Designing a minibinder against a bacterial DUF86 protein

The target is a DUF86 domain-containing protein from bacteria. Its site is a mostly helical surface, where hydrophobic side chains lie among charged ones, together with a loop bearing two aromatic rings.

Target sequence: MPPSEKDRVRLHHMMDACRKALFFASDKTREDLENDELLALALVRLLEVIGEASKGTSEELRARCPMIKWRALAGTRDRLIHGYFDVDLDIVWKIVSVDLPQLADALADVLKQ

Starting binder, 63 residues: SELAEPIPEVLQDVLKKYKKAPPADKEKLEEMVERFRKQYGGPEHPAQDEIFKKYLDIMRALR

At the outset, the binder's first helix lies against target Phe24, Leu38, Leu39, Leu41, Ala42 and Arg45. Its second helix meets target Asp36, Glu37, Leu38 and Leu41 and reaches the loop's Tyr84 and Phe85. Every structure and outcome here reflects a computed view of the interface, not a laboratory measurement. Each round starts from the best design so far and is judged against it.

1. What happens when the binder takes Glu5Asp/Lys17Gly/Phe52Trp? Prediction: the modelled interaction gets weaker. In the first helix, Lys17 rests on target Tyr84 and Glu5 has no steady partner, while Phe52 in the third helix grazes target Leu38. The variant cannot be placed reliably. Glycine may loosen the helix, but no single swap can be blamed.

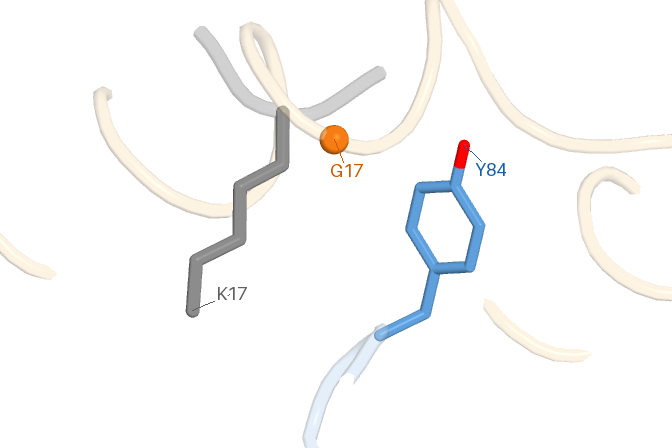
Lys17Gly near target Tyr84, with the old side chain in gray, the new in orange and the target in blue. The close-ups each come from a single predicted structure, whose polar contacts are dashed; some don't hold up in repeat predictions, and the text doesn't count them.

2. What does Lys28Arg do in the second helix? Prediction: binding is expected to stay about the same. Both long, positive side chains lie against target Phe85, which may make them interchangeable. Binder Lys17 loses touch with target Tyr84, and the swap is not kept.

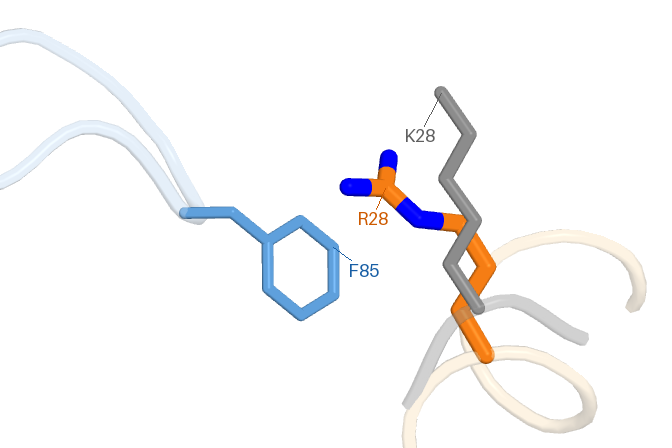
Lys28Arg beside target Phe85.

3. How does Ser1Leu/Asp25Val/Phe36Gln fare? Prediction: this variant is expected to be a weaker binder. Ser1, at the tip, has no steady contact, but in the second helix Asp25 meets target Tyr84 and Phe36 covers target Glu37, Leu38 and Leu41. No dependable pose emerges afterward. Polar glutamine plausibly covers those leucines poorly, though the other swaps may contribute.

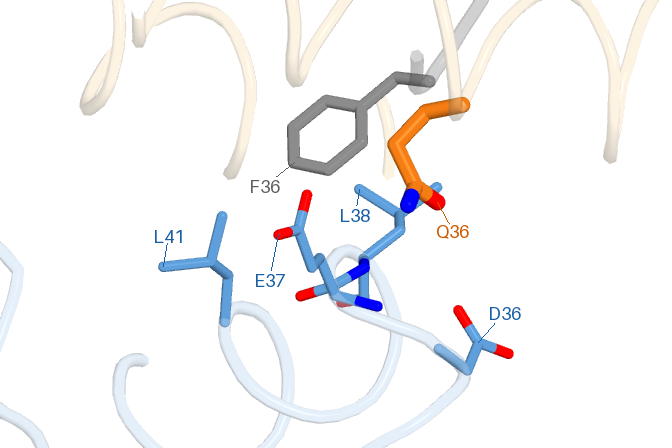
Phe36Gln with target Asp36, Glu37, Leu38 and Leu41.

4. What about Ile7Lys/Glu9Arg/Phe36Val? Prediction: the combination is predicted to weaken binding. In the first helix, Ile7 sits on target Leu38 and Glu9 forms a salt bridge with target Arg45. The new pose is uncertain, but positive charges facing a leucine and an arginine could both hurt, as could shrinking binder Phe36.

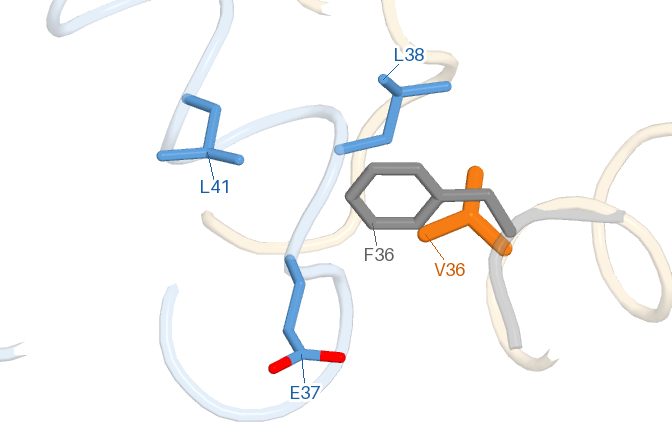
Phe36Val, laid onto the earlier pose, with target Glu37, Leu38 and Leu41.

5. Where does Glu9Tyr/Asp25Asn/Leu29Ala lead? Prediction: the modelled interaction is essentially unchanged. The binder shifts, and Tyr9 lies against target Lys20, Arg45 and Leu46, hydrogen bonding to the lysine. In the second helix, Asn25 and Ala29 still meet target Tyr84 and Phe85, respectively. The new packing may offset the salt bridges lost between binder positions 9 and 13 and target Arg45. The swaps are set aside.

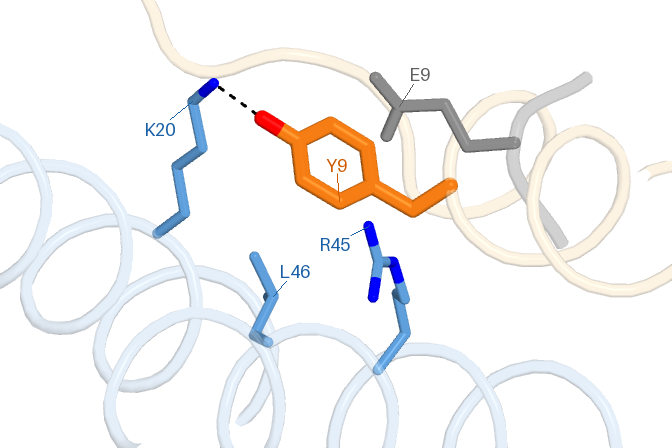
Glu9Tyr among target Lys20, Arg45 and Leu46.

6. What follows from Glu5Phe/Phe36Val/Phe52Arg? Prediction: a weaker binder is expected. With no trustworthy pose, the cause is uncertain. Valine may fall short of target Leu38 and Leu41, which Phe36 reaches, and Arg52 may bring charge near Leu38. The starting sequence remains the best design so far.

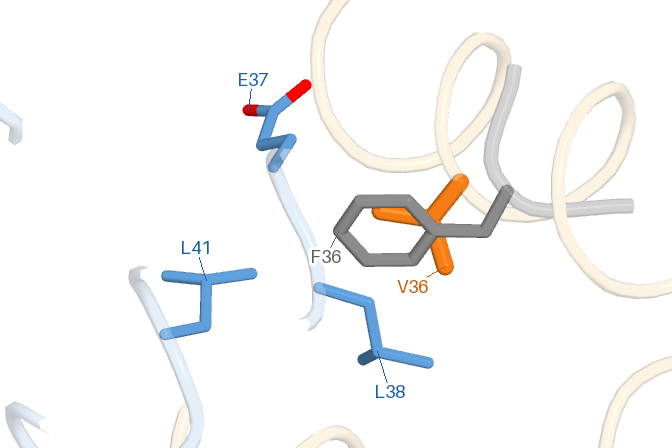
Phe36Val with target Glu37, Leu38 and Leu41.

7. How does the binder respond to Glu9Val/Val14Ile/Gln39Arg? Prediction: the modelled interaction gets much stronger. Val9 trades a salt bridge for packing against target Phe24, Ala42, Arg45 and Leu46. In the second helix, Arg39 hydrogen bonds to the backbone of target Asn35, a residue glutamine only brushes. Position 14, in the first helix, has no steady contact either way, while binder Phe52 settles onto target Leu38. Added hydrophobic burial and the hydrogen bond may both help. All three swaps carry forward.

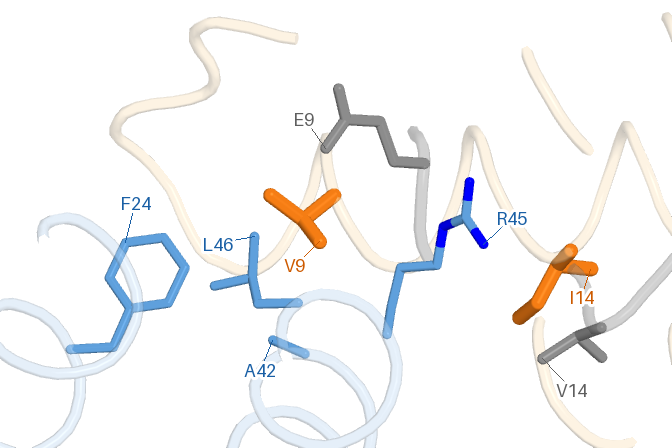
Glu9Val/Val14Ile with target Phe24, Ala42, Arg45 and Leu46.

8. What if Val9Glu alone restores the original residue? Prediction: this is predicted to weaken binding greatly. Glutamate touches only target Arg45, without a salt bridge, and as the pose shifts, binder Met32 leaves target Leu41. Position 9 thus matters in its own right, perhaps because a charge is costly to bury beside this partly hydrophobic patch. Valine stays.

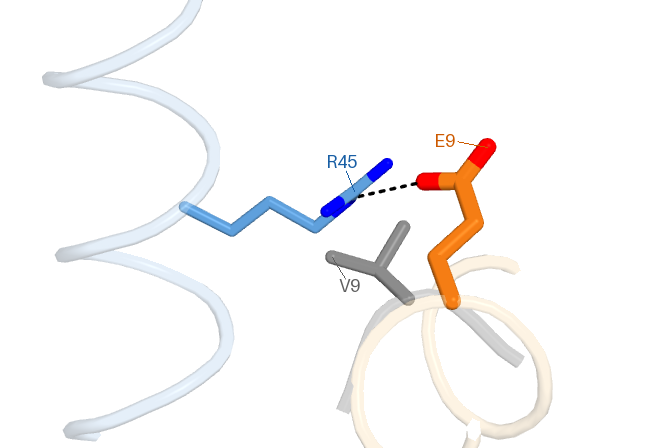
Val9Glu near target Arg45, with the old binder laid onto the new pose.

9. What does Tyr40Asn do in the second helix? Prediction: the variant is expected to be a far weaker binder. Tyrosine hydrogen bonds to target Asp36 and presses against both it and Leu38, whereas asparagine scarcely reaches the leucine. Asparagine can form hydrogen bonds too, but seems too short for either job here. Tyrosine is retained.

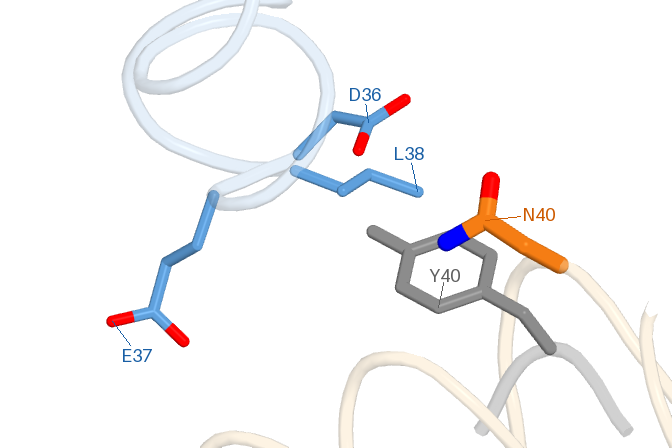
Tyr40Asn with target Asp36, Glu37 and Leu38.

10. What comes of Ala4Pro/Pro6Ile/Phe36Met? Prediction: these swaps are predicted to strengthen binding. Early in the first helix, position 4 gives up its faint contacts, position 6 moves from target Phe24 to Ala42, and binder Leu3 regains target Phe24, Leu38 and Leu39. Met36 keeps target Glu37 and Leu38 but loses Leu41. Being long and nonpolar, methionine may replace the ring better than glutamine or valine does, although the gain belongs to the set. All three are kept.

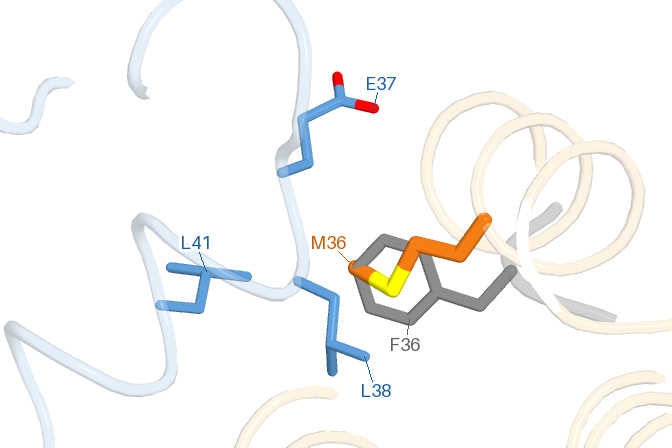
Phe36Met with target Glu37, Leu38 and Leu41.

11. How about Ser1Asp/Asp13Glu/Lys17Phe? Prediction: the modelled interaction gets weaker. Position 1 remains marginal, and Phe17 gains a fuller contact with target Tyr84. However, Glu13 loses the salt bridge that Asp13 makes from the first helix to target Arg45, while binder Leu3 and Pro22 leave target Leu38 and Tyr84, respectively. These losses may outweigh the aromatic contact, and the swaps are dropped.

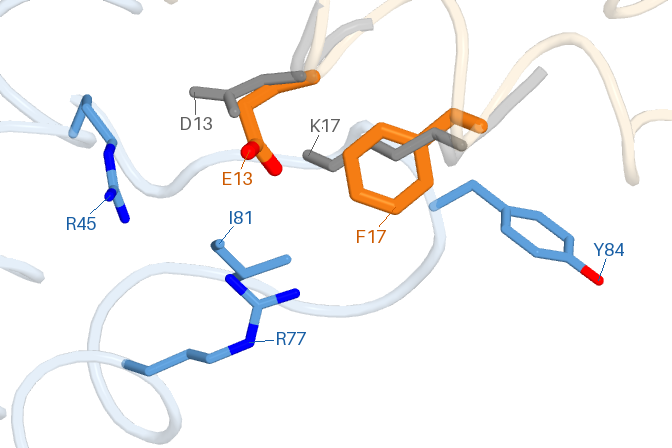
Asp13Glu/Lys17Phe with target Arg45, Arg77, Ile81 and Tyr84.

12. What is the effect of Ser1Gln/Leu29Arg/Arg35Ser? Prediction: a much weaker binder is expected. Ser1 only skims the target, but in the second helix Leu29 rests on target Phe85 and Arg35 pairs with target Glu37. The variant finds no reliable pose and is discarded. Charging a hydrophobic contact and removing a salt bridge are both plausible causes.

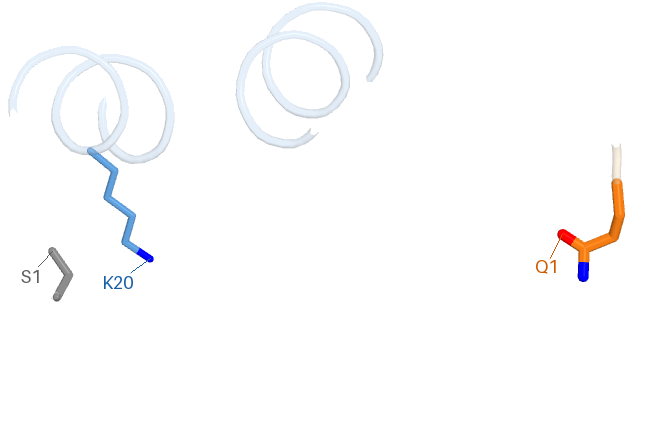
Ser1Gln, laid onto the earlier pose, near target Lys20.

13. What does the first helix make of Val10Ile/Lys17Met/Lys20Val? Prediction: modelled binding holds about level. Ile10 meets target Leu38, Leu41 and Ala42 just as valine does, and position 17 still grazes target Tyr84. Binder position 20 hydrogen bonds to that tyrosine through its own backbone, which probably explains its tolerance. None is adopted.

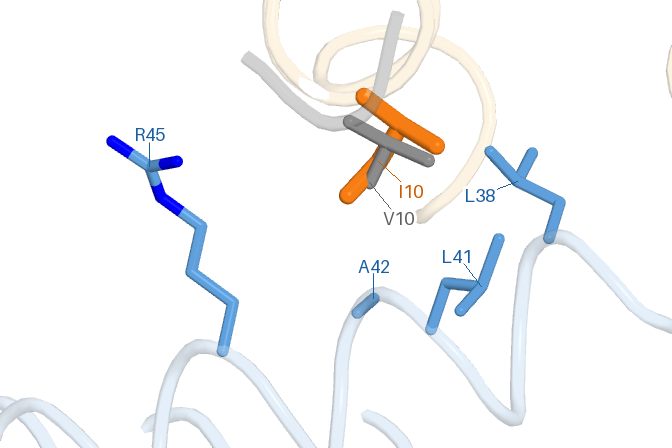
Val10Ile with target Leu38, Leu41, Ala42 and Arg45.

14. What happens with Val9Gln? Prediction: the variant is expected to be a stronger binder. By this round valine leans only on target Arg45, and glutamine does the same. Binder Asp13 stops packing against that arginine but keeps its salt bridge. These contacts do not explain the gain, though a neutral, polar side chain may suit the spot. Glutamine carries forward.

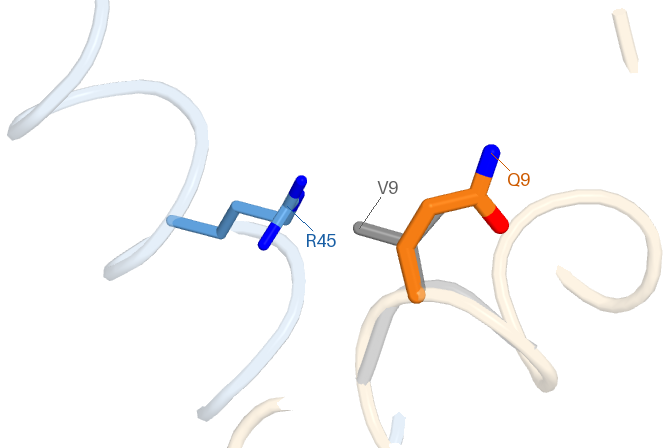
Val9Gln beside target Arg45.

15. How does Arg39Lys compare? Prediction: little change in binding is expected. Lysine still touches target Asp36, but lacks arginine's salt bridge to it and the hydrogen bond to the target's Asn35 backbone. Those bonds therefore seem to add little here. Arginine stays.

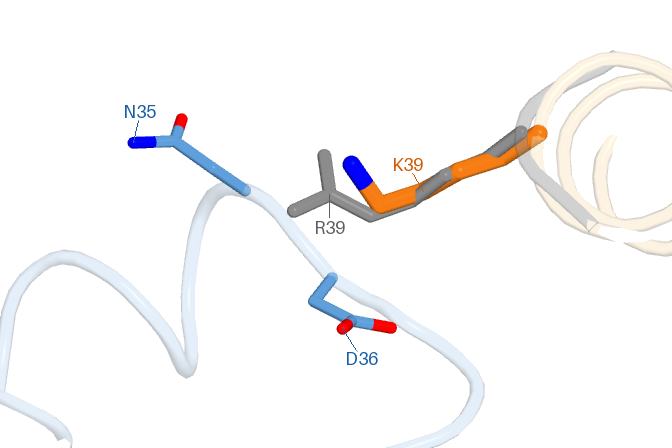
Arg39Lys with target Asn35 and Asp36.

16. What does Met32Ala do in the second helix? Prediction: the modelled interaction stays much the same. Methionine lies against target Glu37 and Phe85, whereas alanine hardly reaches Glu37. Binder Arg35 adds packing against that glutamate, which may compensate. The swap is not kept.

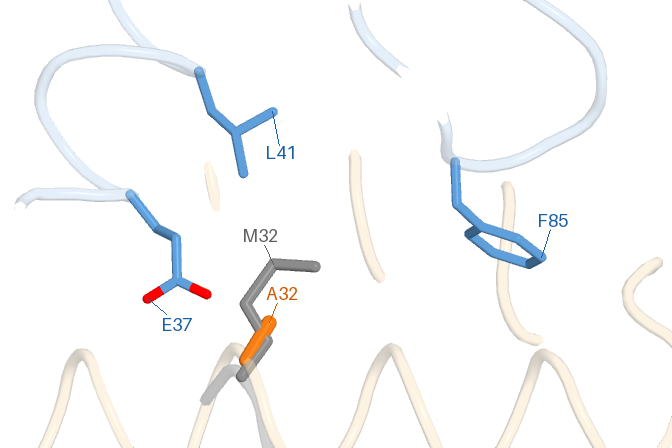
Met32Ala with target Glu37, Leu41 and Phe85.

The best design overall comes from round 14. It carries Ala4Pro/Pro6Ile/Glu9Gln/Val14Ile/Phe36Met/Gln39Arg and is expected to be a far stronger binder than the start, with a confidently modelled interface.

Final sequence: SELPEIIPQVLQDILKKYKKAPPADKEKLEEMVERMRKRYGGPEHPAQDEIFKKYLDIMRALR

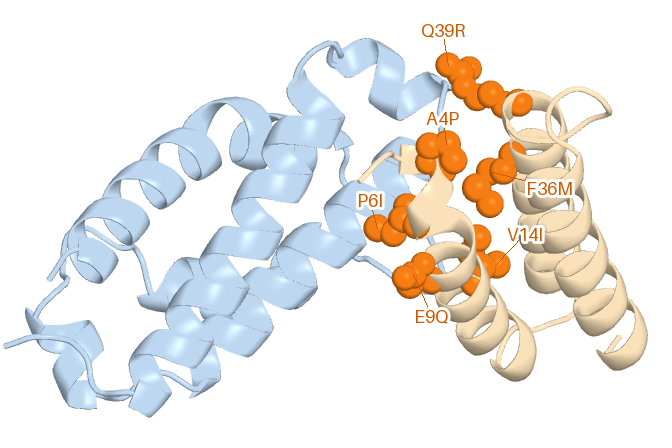
The final complex, with the target in pale blue, the binder in pale orange and side chains that differ from the start as orange spheres.

What, then, does this target want? The predictions favor hydrophobic cover around its Leu38, Leu41 and Ala42, supplied by binder Leu3, Ile6, Ile7, Val10, Ile14 and Met36. The clearest evidence concerns binder positions 40 and 9. At 40, the predictions favor tyrosine, which both packs and hydrogen bonds to target Asp36. At 9, they favor an uncharged residue, glutamine ahead of valine, despite the neighboring target Arg45. Binder Asp13 and Arg35 pair with target Arg45 and Glu37, and binder Leu29 covers target Phe85, though none of these is tested alone. Binder positions 28, 32 and 39 tolerate the single swaps tried. The predictions argue against glutamate at 9 and asparagine at 40 and, less certainly because the swaps come in groups, against valine or glutamine at 36 and positive charge at 7 or 29.